# A nanobody against a DUF488 domain-containing protein

A tryptophan sits in a loop of the target, a DUF488 domain-containing protein, at a site rich in arginine and lysine. Every structure and outcome described here comes from computation, not experiment.

Target: MVRIKRMYDPPEPGDGRRLLTDRLWPRGMTKEAARIDDWIKELAPSTELRTWFGHDPARWDEFKARYKEELQAKADLLAKLRAEAKKGTITLLFAARDTEHNNAVVLKEMLE

Starting nanobody: EVQLVESGGGLVQAGGSLRLSCVASGIIDPDDQQAWYRQPPGNERDWVATIVEGEIDYADSVKGRFTVSRDNAKNTLYLQMNSLEPEDTATYYCWDIDKNIWGQGTLVTVSS

Modelled complex:
């Protein structure tokens, strides 16, 4: 099972493995408070794509298409996460305020 | 392994200024995310500022009064603190986020 969750929301036992997939460390968070199991920066959008997107919902459809294209180079890592998600729950963590237009939403689509 | 050492703390009167340094003992990747945190007496560690990819983000409580800079040639991260208030009293830590390395801290005391 693949879930997505804002990094700033409280950790819960039902989160399973907690995976940060942002490139940048969440503003103001310590590692103790974060309780992440892994920080997988390799799955984050490129710096160029993230900066171009700028959290602009008008750019969302193009962002999704370009990010999915970048993720083609990560097929082995995605396959590993899909296999893990069949055995239990993984939760993709993100820092963005927009819960509907962020990289974790796209990753969840790719893993399901 | 790389060590971080903070210095420049001390006793200062309210309204005063102080400059903290964080010197790395080895080579630091210029792309590392680095931060300043502080721990007020009897409290948890609070975020102060983060530098990454040439950008600096500040906590609201210090914005406009504190300035972060980095000298990559000296492997040194700086925190310039102006208009200090008693509420700024804390042990100040630097953190290389990517390597998960903390300094030992330097105490800043701001008297009324």
């Amino acid at each position: 099972m693949v879930r997505i969750k804002r990094m700033y929301d409280p950790p819960e036992p039902g989160d399973g493995r907690r995976l940060l997939t942002d490139r940048l460390w969440p503003r103001g968070m310590t590692k103790e408070a974060a309780r992440i199991d892994d920080w997988i920066k390799e799955l984050a959008p490129s710096t160029e794509l993230r900066t171009w997107f700028g959290h602009d919902p008008a750019r969302w459809d193009e962002f999704k298409a370009r990010y999915k294209e970048e993720l083609q180079a990560k097929a082995d890592l995605l396959a590993k996460l899909r296999a893990e998600a069949k055995k239990g729950t993984i939760t993709l963590l993100f820092a963005a305020r927009d819960t509907e237009h962020n990289n974790a939403v796209v990753l969840k689509e790719m893993l399901e | 392994e790389v060590q971080l050492v903070e210095s420049g703390g001390g006793l200062v009167q309210a309204g005063g200024s102080l400059r903290l340094s964080c010197v790395a003992s080895g080579i630091i990747d210029p792309d590392d995310q680095q931060a300043w945190y502080r721990q007020p007496p009897g409290n948890e560690r609070d975020w102060v500022a983060t530098i990454v990819e040439g950008e600096i983000d500040y906590a609201d409580s210090v914005k406009g009064r504190f300035t972060v800079s980095r000298d990559n040639a000296k492997n040194t991260l700086y925190l310039q603190m102006n208009s200090l208030e008693p509420e700024d009293t804390a042990t100040y830590y630097c953190w290389d986020i990517d390597k998960n390395i903390w300094g030992q801290g330097t105490l800043v005391t701001v008297s009324s």

Numbering is sequential along each chain, not by an antibody scheme. The tryptophan is the target's W25, and the nanobody's Q33, W95 and I97 gather around its loop. Each mutant is compared with the parent sequence, the best design so far.

## CDR3 and CDR2 at the tryptophans and basic residues

What does I97→A do in CDR3? The mutant ranks worse. Isoleucine rests against the target's W25 and W39, while alanine keeps only W39, and the nanobody's Q33 loses its hydrogen bond to the target's R23 backbone. A methyl group is probably too small to span both rings.

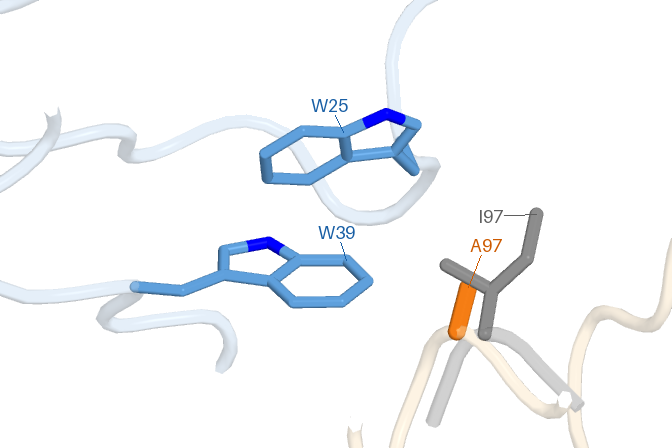
I97→A beside W25 and W39, with the old side chain gray, the new one orange and target residues blue. Each close-up shows one of several predicted models, with close polar atoms joined by dashes; a bond that most other predictions lack is treated as absent in the text.

How does N100→D, also in CDR3, fare? Predicted binding is improved, and this becomes the parent sequence. Asparagine merely lies against the target's K31, whereas the similarly sized aspartate forms a salt bridge with it. The added negative charge plausibly suits this basic site.

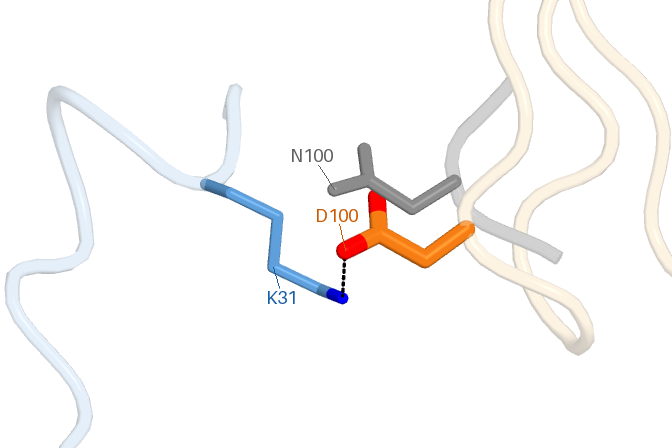
N100→D beside the target's K31.

What about V52→T + D57→Q + Y58→K + D98→G? This mutant scores far below the parent sequence. It has no reliable docked structure, so its contacts are unknown. The mutations remove D57, which pairs with the target's R27, and D98, which pairs with R23 and K41, and add a lysine near R27. Poorer charge matching is a likely cause, though no single mutation can be blamed.

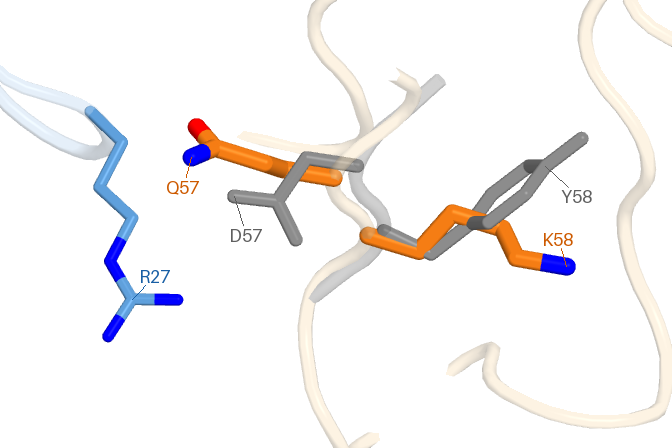
D57→Q and Y58→K beside the target's R27.

Does D98→E make a difference? Predicted binding is essentially unchanged, and D98 stays. The longer glutamate keeps the salt bridge to the target's K41, gives up the one to R23 and leans on W39. The trade appears even.

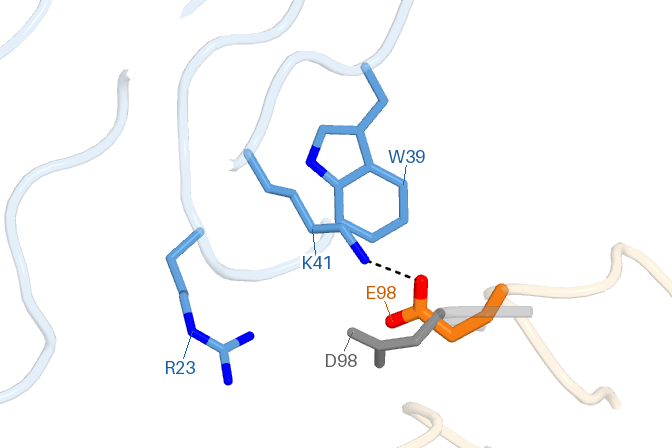
D98→E with the target's R23, W39 and K41.

Where does D31→T + E53→M + Y58→P + D100→H land? It is far inferior by the score. Position 31 stays marginal, but methionine loses the salt bridge from E53 to the target's R50, proline loses the backbone hydrogen bond to R27, and histidine touches K31 without a salt bridge. These losses may add up, but their shares cannot be separated.

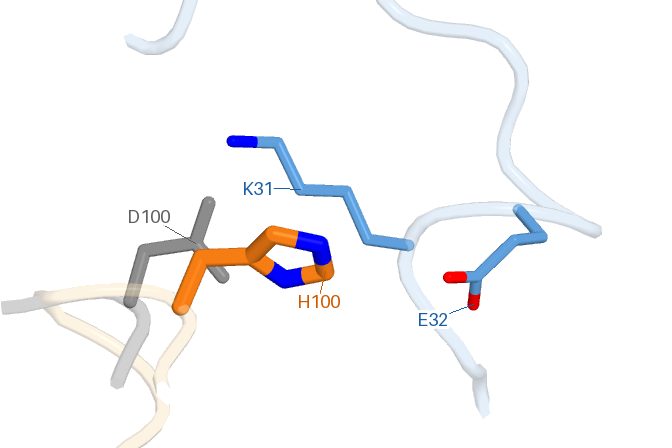
D100→H with the target's K31 and E32.

And E53→L + Y58→N + D98→S + D100→M? The result is a much poorer predicted binder. N58 preserves the backbone bond to the target's R27, and M100 nestles against W25, K31 and W39. However, the salt bridges of positions 53, 98 and 100 all vanish, and the new nonpolar contact seemingly cannot compensate.

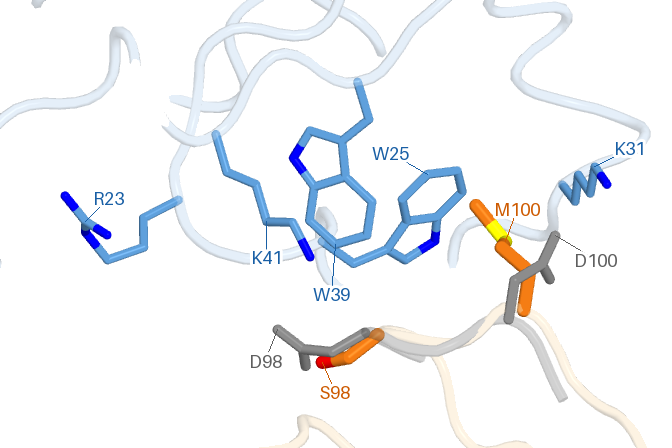
D100→M and D98→S with the target's R23, W25, K31, W39 and K41.

What happens with E53→F alone, in CDR2? It ranks far worse. Phenylalanine cannot make glutamate's salt bridge to the target's R50, and the model finds no trustworthy placement for the nanobody. Lost charge or a poorly fitting ring could be responsible.

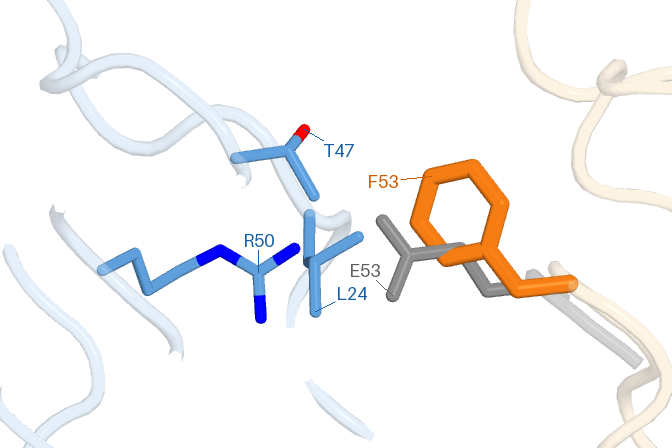
E53→F, laid onto the earlier design's pose, with the target's L24, T47 and R50.

How does D98→S do by itself? Predicted binding is sharply reduced. A backbone hydrogen bond to the target's K41 replaces the salt bridges to R23 and K41, and the nanobody's Q33 and Y58 lose hydrogen bonds to R23 and R27. Since glutamate is tolerated here, negative charge seems to matter more than exact length.

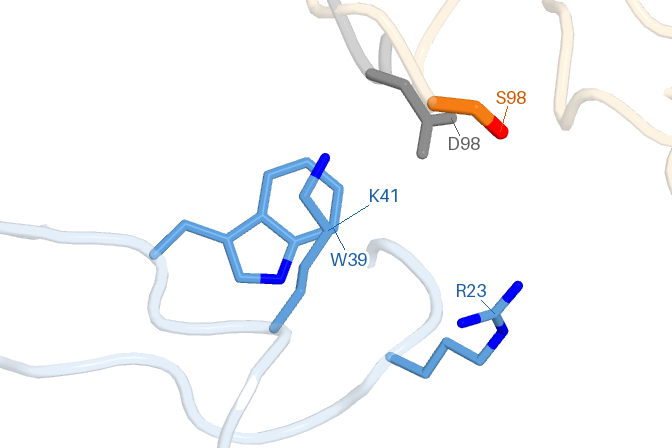
D98→S with the target's R23, W39 and K41.

What follows from W95→M in CDR3? The mutant scores below the parent sequence. Tryptophan presses against the target's W25 and K31, while methionine only grazes K31. The nanobody's I97 gains a backbone hydrogen bond to K31, apparently too little to replace the broad ring.

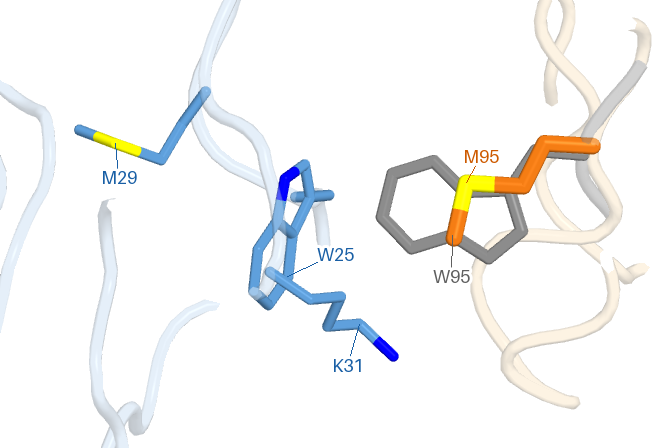
W95→M with the target's W25, M29 and K31.

## CDR2 and CDR1 around the target's L24

How does V52→A compare? It is superior by the score and becomes the parent sequence. Both side chains only brush the target's L24, so the effect looks indirect. The nanobody's E53 now rests on L24 and I97 gains a backbone hydrogen bond to K31, although D100 trades its K31 salt bridge for simple contact. A smaller residue may let the loops settle differently.

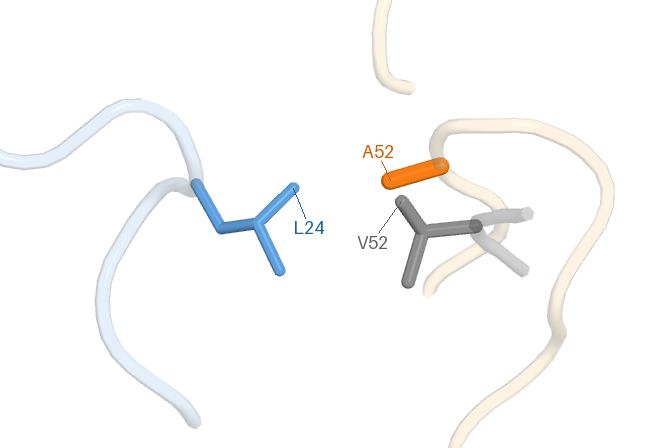
V52→A beside the target's L24.

With alanine next door, what does E53→I do? It ranks worse. Besides touching the target's L24, E53 now makes salt bridges with R23 and R50 and a hydrogen bond with T47. Isoleucine holds no lasting contact. The nanobody's E55 takes over at L24 and R50, which may soften the loss.

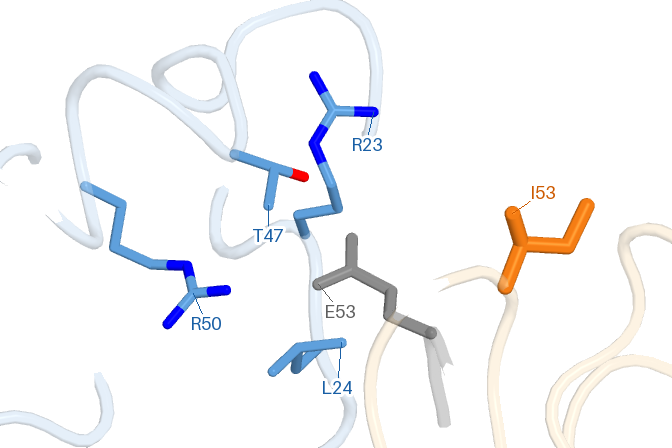
E53→I with the target's R23, L24, T47 and R50.

What about Q33→L in CDR1? The mutant is a far poorer predicted binder. Glutamine hydrogen-bonds to the target's backbone at R23 and W25 and fits against L24 and W39. Leucine yields no dependable model of the complex. It has similar bulk but no amide, which suggests those hydrogen bonds anchor the interface.

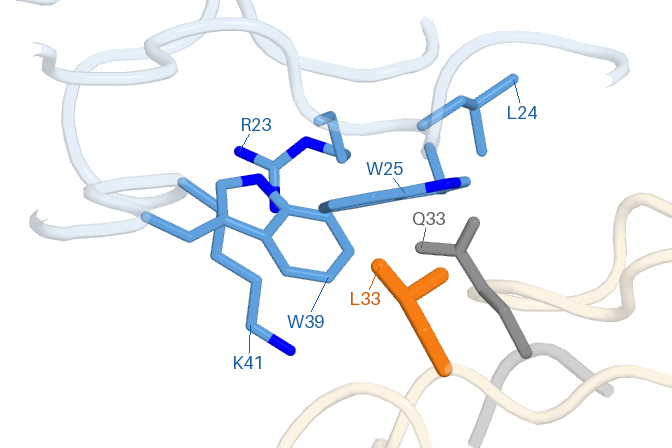
Q33→L with the target's R23, L24, W25, W39 and K41.

Does I56→T in CDR2 matter? The mutant ranks about level with the parent sequence, and I56 stays. Neither residue keeps in contact with the target, which probably explains the indifference.

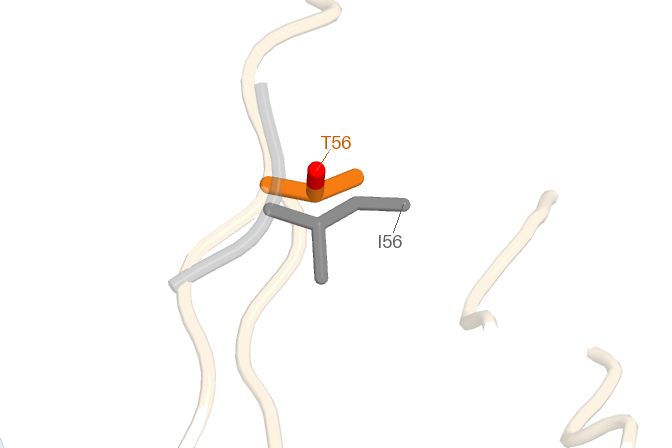
I56→T, with no target residue close enough to draw.

## Both flanks of the interface

How does A59→V + I97→F + D98→S + D100→S fare? It scores far below the parent sequence. No convincing complex emerges. A59 is only at the fringe of the target's R27, but I97 contacts W25 and W39, D98 pairs with K41, and D100 touches K31. D98→S is costly alone in an earlier background and may explain much of this, leaving phenylalanine's effect unknown.

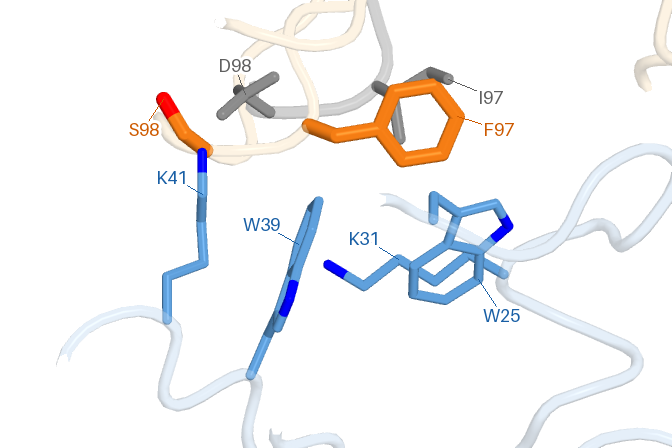
I97→F and D98→S with the target's W25, K31, W39 and K41.

What does the charge reversal E53→R bring? Predicted binding is greatly reduced. Glutamate's links to the target's R23, L24, T47 and R50 give way to a faint touch on R23. Repulsion from the target's arginines is the likely reason.

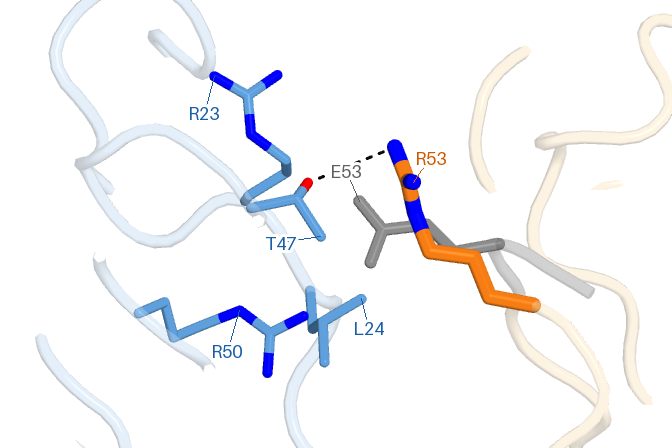
E53→R with the target's R23, L24, T47 and R50.

And E53→Y + I56→T + A59→V + D98→E? This mutant ranks better, and all its mutations are kept. Tyrosine gives up the salt bridges of E53 and lies against the target's R23 and L24. E98 retains the K41 salt bridge and adds contact with W39, while T56 stays clear and V59 only skims R27.

I56→T and D98→E are each neutral alone, so tyrosine is a tempting explanation, but no mutant isolates it. The similar phenylalanine ranks far worse in a background that still has V52. The hydroxyl or the neighboring mutations might account for the difference, which the contacts do not settle.

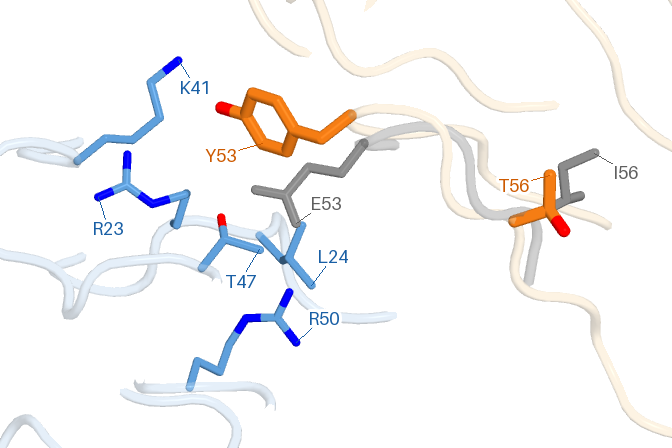
E53→Y and I56→T with the target's R23, L24, K41, T47 and R50.

## The whole interface

The best design overall carries V52→A + E53→Y + I56→T + A59→V + D98→E + N100→D. It scores far above the starting nanobody, with a confidently predicted interface.

Final nanobody: EVQLVESGGGLVQAGGSLRLSCVASGIIDPDDQQAWYRQPPGNERDWVATIAYGETDYVDSVKGRFTVSRDNAKNTLYLQMNSLEPEDTATYYCWDIEKDIWGQGTLVTVSS

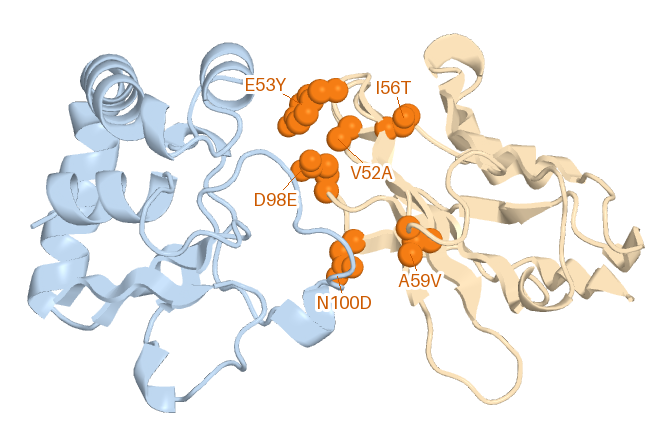
The final complex, with the target pale blue, the binder pale orange and side chains that differ from the start as orange spheres.

What does this target want from a binder? The predictions favor a glutamine at nanobody position 33 to hydrogen-bond with the target's loop backbone, a broad aromatic at 95 against W25, and a substantial hydrophobic residue at 97 spanning W25 and W39. They also favor either acid at 98 for K41, aspartate at 100 near K31, and a small residue at 52. Position 53 suits glutamate or, in the final combination, tyrosine.

The nanobody's D57 and Y58 hold the target's R27, and framework residues Y37, W47 and W102 cover the stretch from R27 to T30, though none is tested alone. The predictions argue against arginine or isoleucine at 53, leucine at 33, smaller side chains at 95 or 97, and removing the charge at 98.